User: The target is a DUF655 domain-containing protein from Thermoproteota.

Target sequence: MRPRPRRHFIPDEFAVILDYMPMGNPYDKHSQHRISPIAQGIGTKFFTLVEIVPMKNSTLVIGERIPLSFSPREPGHRVFDRLLYEDLTTIARENLEKTVRRIVEEKERVFVEFFNVAEAINIRMHSLELIPGIGKKTLAMILEERKKKKFDSFDDIRKRLKINDPAKLFVDRIILELQRTEKYYLFVEPYPPSPEYRFLNYLELLYSRTGYNEPW

Starting binder: DDIYRRARRRLNRLARRRRRFLFRQMWRAGENGDAARVRELQQELRAAFRRFSRLFRQLDELERREAESQ

Co-folded model of the target and the binder:
């Protein structure tokens, strides 16, 4: 039996519900959650996967955005633990891509700013190249175009770079990072931590530069 | 620090105050076993979220329109 890991700081204040199991999750690693209400969610600011204990006598709805509590002594839906991608139920996985896409689209200004500020990681690799579908040719185009005029929308990226669905680029990268199979992480902090992973933490920078405030 | 950032911070404080109030009422109702009251308060919370979300979107739109006219 593995010891239970210590609670880590979870920076998200809100999550979107990916799955709600009013009768429990029979595959939950915590036995008390196999027979009582439990939910899985994704943080709206930093994409942290979280297990959520609903407030007593409440119900949760898949796709609902909820504020998070981190103490059993405070009112609210309580974060019990961080989840790994492998901990997600089938229903949560089916809801993951569309939920991440919704979050990315709601934060268009934030994600577009990545194209304006992303930097090289080293002499051989640029942060933009970590996004699926962006190779050396597209990178050169991005760097040249942003010198002329900053990108200001997904539509602007589509037209100037001939990228059909710019939001999907970010969605695909975020989901890839959630699976914890990469060396470099732009948006999602790898959990559990390991010295072989590099977290570049672009979301903190992007929220600061765009002045984004999480609503409600 | 501009007028739109100050307005967002004020709106955020009002939204958080309303949210905290409703959650306290939900928690008390839940502890008393009043499931019907919890459901009513959840509906109020969802309505408040939609109202504040509209206000935030309106503020963002005003900022965008003003920036375009400059």
């Amino acid at each position: 039996m593995r010891p239970r890991p210590r609670r880590h700081f979870i920076p998200d204040e809100f999550a979107v519900i990916l799955d709600y199991m009013p009768m429990g999750n029979p595959y939950d690693k915590h036995s008390q959650h196999r027979i009582s209400p439990i939910a899985q969610g994704i943080g709206t600011k930093f994409f942290t996967l979280v297990e959520i204990v609903p407030m007593k006598n409440s119900t949760l709805v898949i796709g609902e955005r909820i504020p998070l509590s981190f103490s059993p002594r405070e009112p609210g839906h309580r974060v019990f633990d961080r989840l790994l991608y492998e901990d997600l139920t089938t229903i949560a996985r089916e809801n993951l891509e569309k939920t991440v896409r919704r979050i990315v689209e709601e934060k268009e200004r934030v994600f577009v700013e990545f194209f304006n500020v992303a930097e090289a990681i080293n002499i051989r690799m640029h942060s933009l190249e970590l996004i699926p579908g962006i190779g050396k040719k597209t990178l050169a185009m991005i760097l040249e175009e942003r010198k002329k005029k900053k990108f200001d929308s997904f539509d602007d990226i589509r037209k100037r770079l001939k990228i059909n669905d710019p939001a999907k680029l970010f969605v695909d990268r975020i989901i890839l990072e959630l699976q914890r199979t990469e060396k470099y992480y732009l948006f999602v902090e790898p959990y559990p931590p390991s010295p072989e992973y590099r977290f570049l933490n672009y979301l903190e920078l992007l929220y600061s530069r765009t002045g984004y405030n999480e609503p409600w | 620090d501009d007028i739109y950032r100050r307005a967002r911070r004020r709106l955020n404080r009002l939204a958080r105050r309303r949210r905290r109030f409703l959650f306290r009422q939900m928690w008390r109702a839940g502890e008393n076993g009043d499931a019907a009251r919890v459901r009513e308060l959840q509906q109020e919370l969802r309505a408040a979220f939609r109202r504040f979300s509209r206000l935030f979107r309106q503020l963002d739109e005003l900022e965008r329109r003003e920036a375009e006219s400059q």

Model: All structures and changes in binding described here are computed predictions, not measurements.

User: What does mutating the binder's glutamine 42 to methionine do?

Model: Gln42, in the second helix, rests against the target's Ser58 and hydrogen-bonds to the backbone of Thr59. The modelled interface deteriorates with this mutation. No reliable binding position emerges, possibly because methionine cannot replace that hydrogen bond.

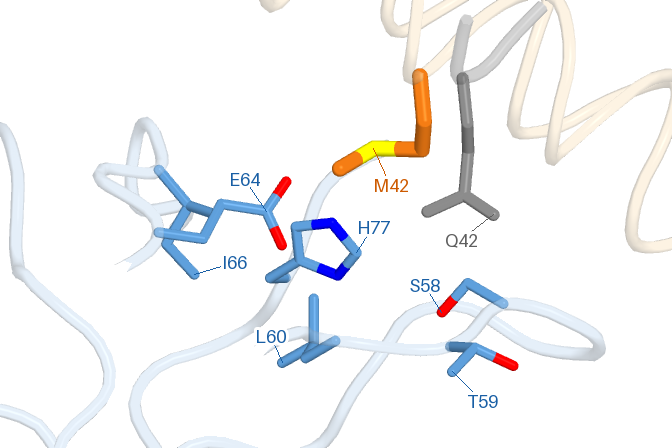
Glutamine 42 to methionine near the target's Ser58 and Thr59, with the old side chain gray, the new one orange and target residues blue. Each close-up shows one of several predicted models, with close polar atoms joined by dashes; some don't hold up in repeat predictions, and the text doesn't count them.

User: And glutamine 42 to serine?

Model: This replaces the same link to the target's Ser58 and Thr59, and it is also expected to hurt. The binder's placement is again uncertain. Serine is polar but short, so the two trials suggest that this site needs both reach and hydrogen bonding.

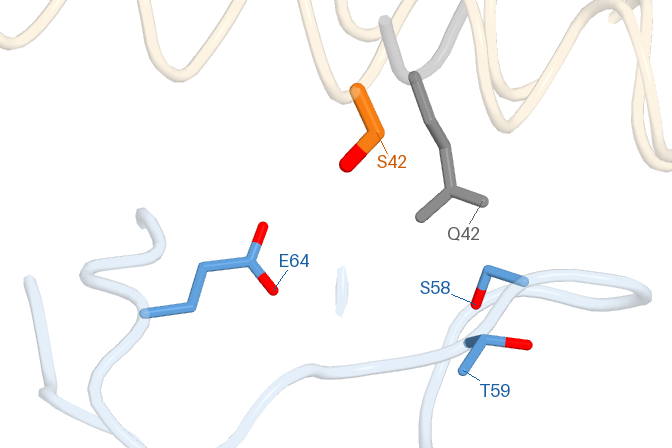
Glutamine 42 to serine, with the target's Ser58, Thr59 and Glu64.

User: What about glycine 30 to tyrosine?

Model: Gly30, in the binder's first helix, makes a backbone hydrogen bond to the target's Asn57. The modelled interface deteriorates sharply, leaving no dependable pose. Glycine probably allows a close approach to this loop that a bulky ring would obstruct.

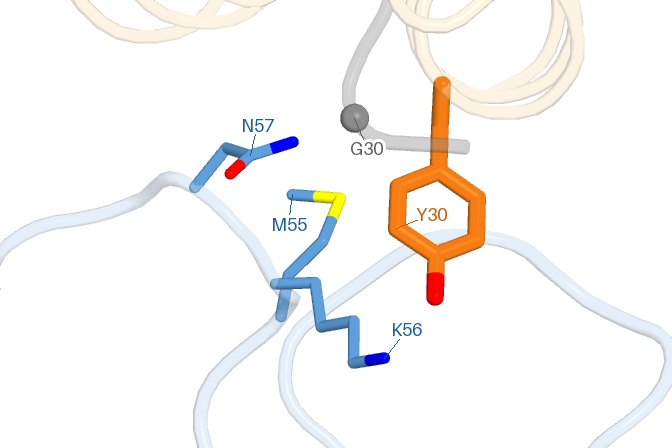
Glycine 30 to tyrosine beside the target's Met55, Lys56 and Asn57.

User: Next door, how does glutamate 31 to methionine fare?

Model: Glu31 only grazes the target's Lys56. Replacing it is expected to hurt, and the binder has no convincing placement. Losing a negative charge near the lysine may matter, though so faint a contact explains little.

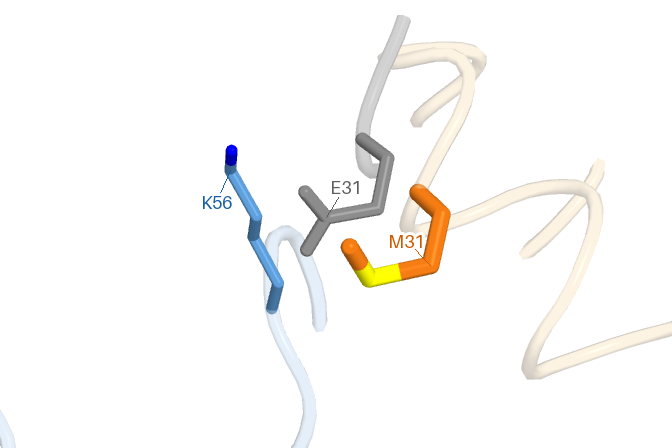
Glutamate 31 to methionine near the target's Lys56.

User: What happens with phenylalanine 49 to leucine?

Model: Phe49, in the second helix, lies against the target's Arg65 and Trp216. The modelled interface is about as good as before. Leucine keeps both partners, so an aromatic ring seems unnecessary. Elsewhere, the binder's Phe23 gains the target's Pro75, while its Arg19 loses the target's Phe14.

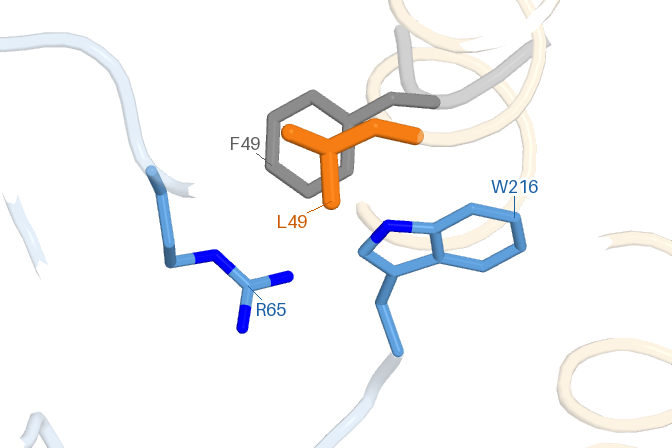
Phenylalanine 49 to leucine, with the target's Arg65 and Trp216.

User: And phenylalanine 49 to threonine?

Model: This puts a small polar residue in place of the ring touching the target's Arg65 and Trp216, and it is expected to make little difference. Threonine retains only Trp216, whose backbone also gains a hydrogen bond from the binder's Asn12. The Arg65 contact appears dispensable.

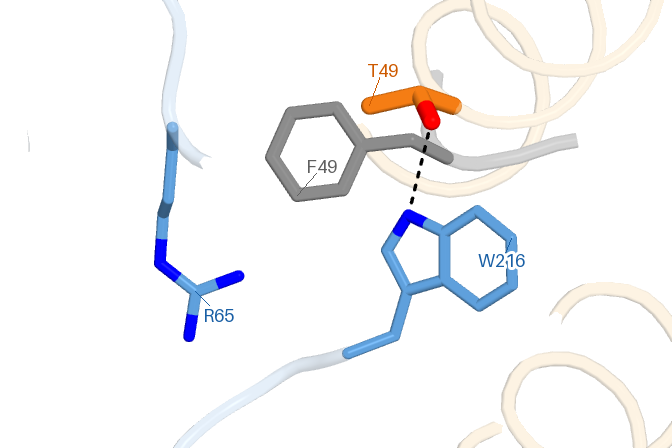
Phenylalanine 49 to threonine beside the target's Arg65 and Trp216.

User: What does arginine 8 to tyrosine do?

Model: Arg8, early in the first helix, just brushes the target's Asn213. The modelled interface holds level. Tyrosine is equally peripheral, which probably explains this, although a salt bridge appears between the binder's Arg64 and the target's Glu108.

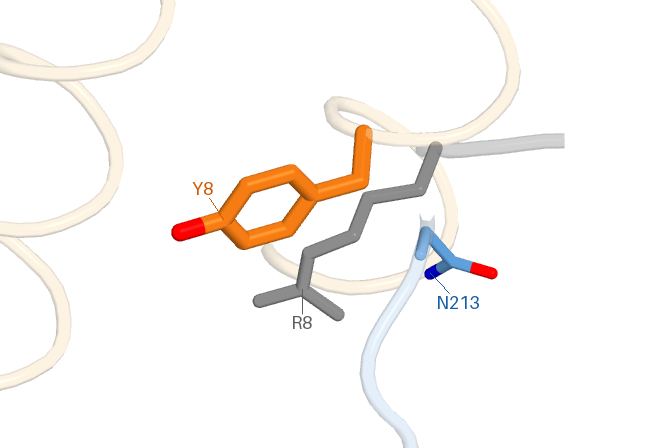
Arginine 8 to tyrosine near the target's Asn213.

User: How about leucine 45 to valine?

Model: Leu45, in the second helix, presses against Trp216, the target's last residue. The modelled interface improves greatly, and this becomes the running best. Valine itself hardly reaches Trp216, but the binder's Arg19 now hydrogen-bonds to that residue's backbone, and its Trp27 meets the target's Met55. The shorter side chain may let the target's tail and the binder settle together more comfortably.

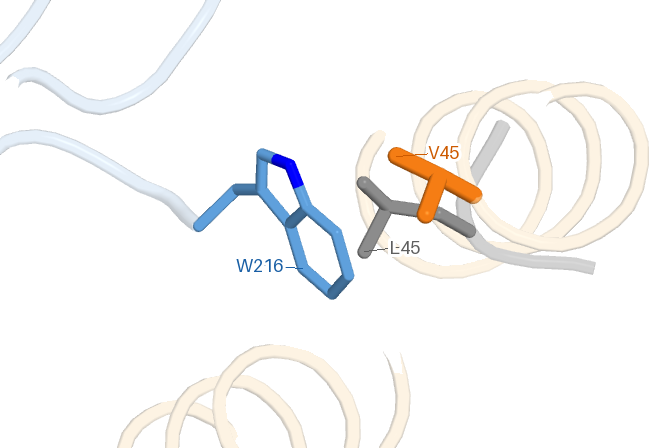
Leucine 45 to valine, with the target's Trp216.

User: With Val45 in place, what about arginine 19 to tyrosine?

Model: Arg19, in the first helix, lies against the target's Phe14, Pro67 and Trp216, besides making that backbone hydrogen bond. The mutation is expected to hurt badly. Tyrosine keeps the packing but loses the bond, and the binder's Ala15 and Ala48 lose Trp216. Despite new contacts with the target's Asn213 and Glu214, its tail seems less well held without the flexible, positive arginine.

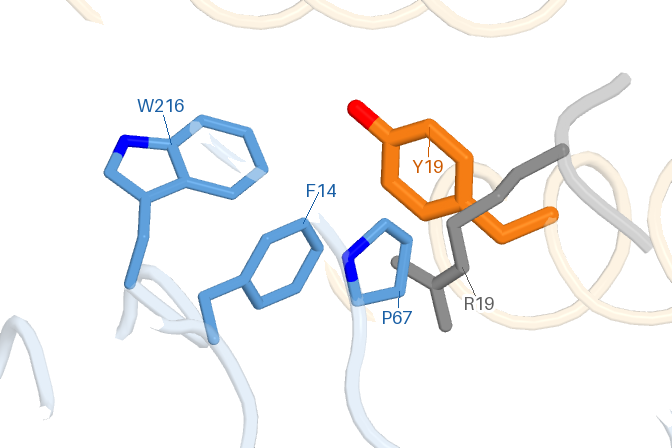
Arginine 19 to tyrosine among the target's Phe14, Pro67 and Trp216.

User: What comes of serine 53 to tryptophan?

Model: Ser53, in the second helix, has no lasting contact with the target. Here the modelled interface improves, and Trp53 joins Val45 in the running best. The large ring reaches the target's Glu106 and Pro215, probably covering surface that serine is too small to use.

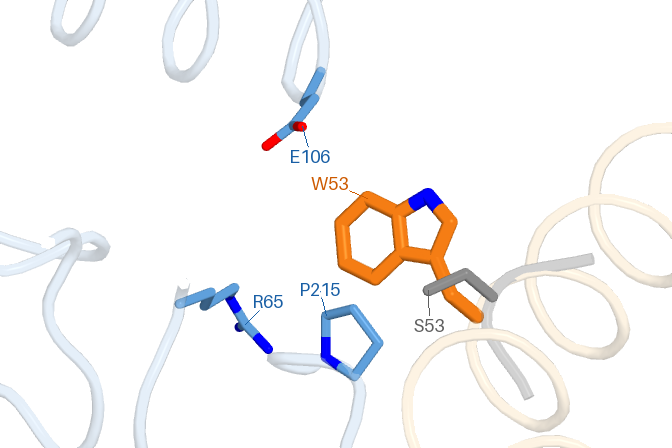
Serine 53 to tryptophan, with the target's Arg65, Glu106 and Pro215.

User: And arginine 46 to leucine?

Model: Arg46, on the same helix, forms a salt bridge with the target's Glu64 and a hydrogen bond to the Thr59 backbone. Its replacement is expected neither to help nor to hurt much. Leucine makes no steady contact, while the binder's Arg5 and Arg8 gain hydrogen bonds to the target's backbone at Ser208, Arg209 and Gly211. Those may compensate, or the salt bridge may contribute little.

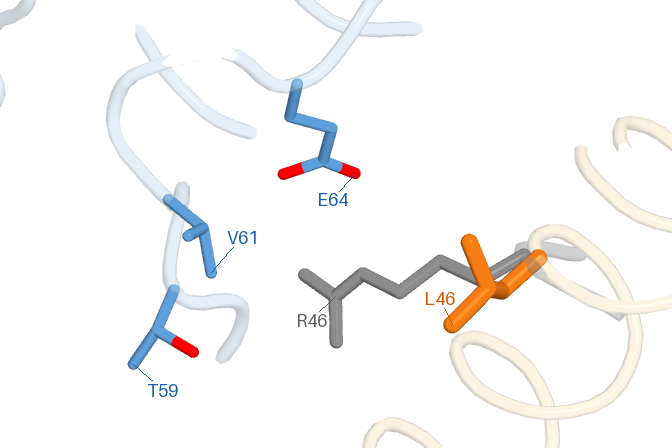
Arginine 46 to leucine near the target's Thr59, Val61 and Glu64.

User: What does phenylalanine 49 to asparagine do?

Model: In the running best, Phe49 still touches the target's Arg65 and Trp216. The modelled interface is essentially no better or worse. Asparagine gives up Arg65 but packs and hydrogen-bonds with Trp216, which the binder's Trp53 and Phe56 now also touch. Neighbours may be making up for the missing ring.

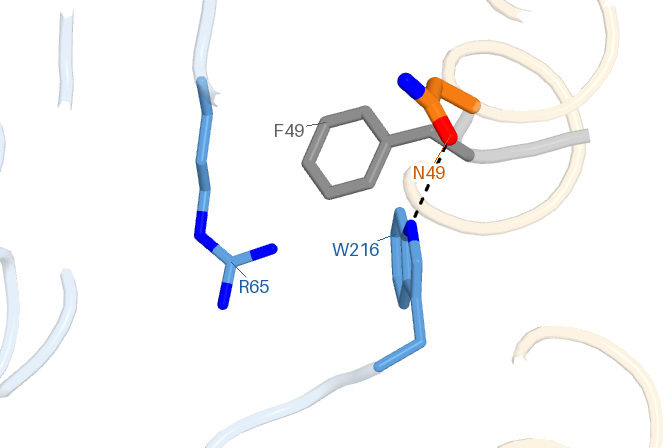
Phenylalanine 49 to asparagine, with the target's Arg65 and Trp216.

User: How does phenylalanine 23 to tyrosine fare?

Model: Phe23, in the first helix, nestles among the target's Met55, Pro67, Gly76 and His77. The mutation is expected to help, and Tyr23 is carried into the running best. It keeps the same partners, and its hydroxyl may suit the partly polar loop, though no hydrogen bond from it appears. The binder's Arg5 and Arg8 gain bonds to the target's backbone, but these also arise with Leu46 without net benefit, so the contacts leave the gain unexplained.

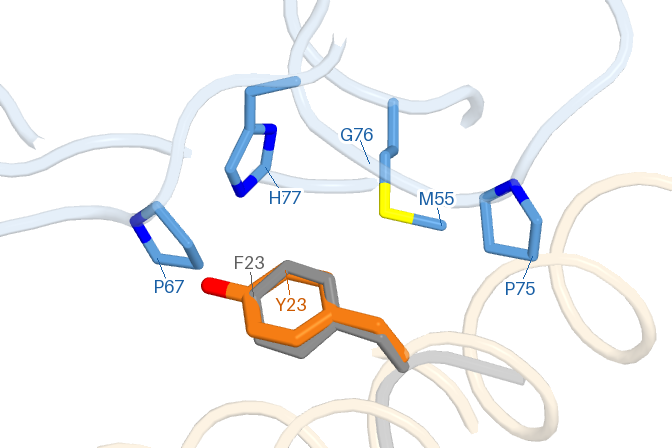
Phenylalanine 23 to tyrosine among the target's Met55, Pro67, Gly76 and His77.

User: What about phenylalanine 49 to valine?

Model: The ring against the target's Arg65 and Trp216 gives way to a small branched side chain, and the modelled interface stays roughly even. Valine touches only Trp216, which gains contacts from the binder's Arg18 and Trp53, while the binder's Arg57 loses a hydrogen bond to the target's Glu106. Every residue tried at 49 keeps Trp216, which may be all this position needs.

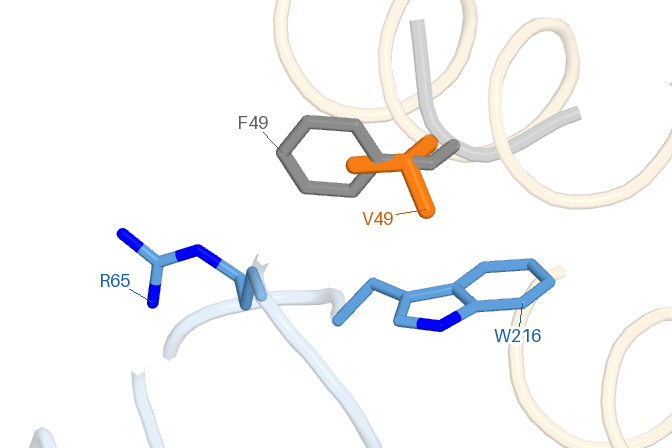
Phenylalanine 49 to valine beside the target's Arg65 and Trp216.

User: What happens with methionine 26 to proline?

Model: Met26, in the first helix, leans on the target's Met55. The modelled interface deteriorates severely, and no trustworthy pose results. Proline lacks the backbone NH that a helix needs, so it likely distorts the stretch carrying the binder's Tyr23, Trp27 and Gly30, besides removing the methionine's packing.

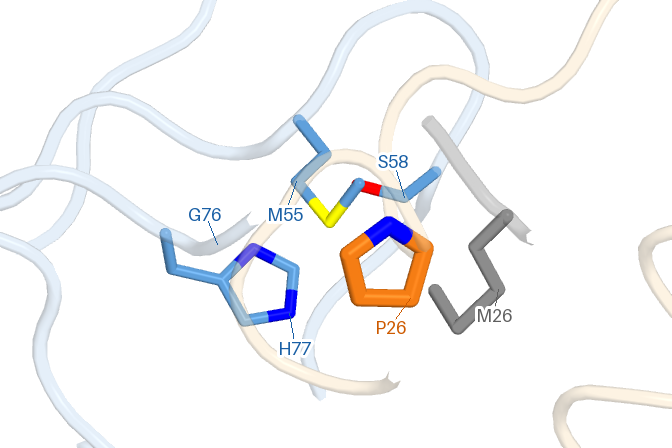
Methionine 26 to proline, laid onto the earlier design's pose, with the target's Met55, Ser58, Gly76 and His77.

User: And arginine 57 to phenylalanine?

Model: Arg57, in the second helix, rests on the target's Glu106 and hydrogen-bonds to its backbone. This mutation is expected to hurt. Phenylalanine finds no stable partner, and the binder's Arg5 and Arg8 lose their bonds to the target's Ser208 and Gly211. A long, positive side chain probably suits this acidic spot better than a nonpolar ring.

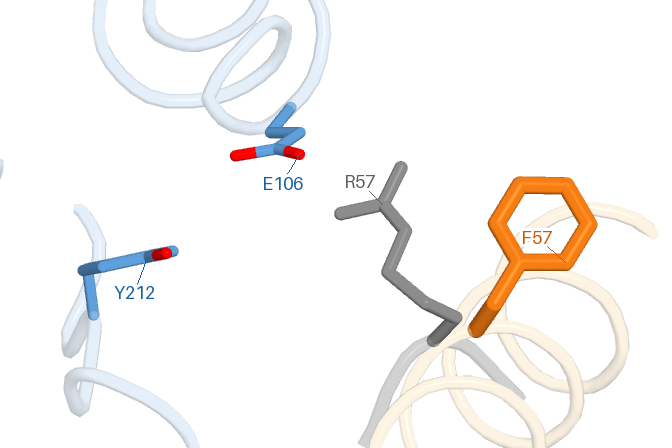
Arginine 57 to phenylalanine near the target's Glu106 and Tyr212.

User: Which design is best overall?

Model: It combines leucine 45 to valine, serine 53 to tryptophan and phenylalanine 23 to tyrosine. Its interface is confidently modelled and greatly improved over the start.

Final binder: DDIYRRARRRLNRLARRRRRFLYRQMWRAGENGDAARVRELQQEVRAAFRRFWRLFRQLDELERREAESQ

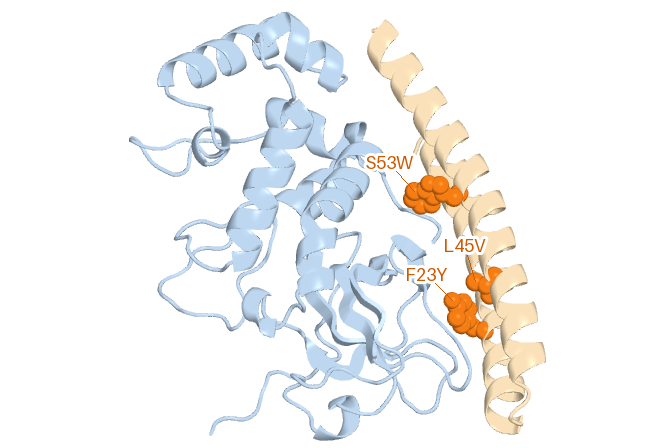
The whole final complex, with the target pale blue, the binder pale orange and side chains that differ from the start as orange spheres.

User: What does this target want from a binder?

Model: Around the target's tail, the predictions favor a compact valine at binder position 45, an arginine at 19 that can both pack and hydrogen-bond, and a large tryptophan at 53 reaching Pro215 and Glu106. The binder's Phe52 and Phe56 also line this tail, though neither is tested. Arginine is preferred to phenylalanine at 57, beside the target's Glu106.

Along the target's loops, they favor tyrosine at binder position 23, an unbroken helix through Met26, tiny glycine at 30, glutamate at 31 and a long hydrogen-bonding glutamine at 42. Position 49 accepts varied side chains, and positions 8 and 46 tolerate the substitutions tried.

The changes predicted to weaken binding, and so to avoid, are bulk at 30, proline at 26, methionine at 31, methionine or serine at 42, and aromatic rings in place of the binder's Arg19 or Arg57.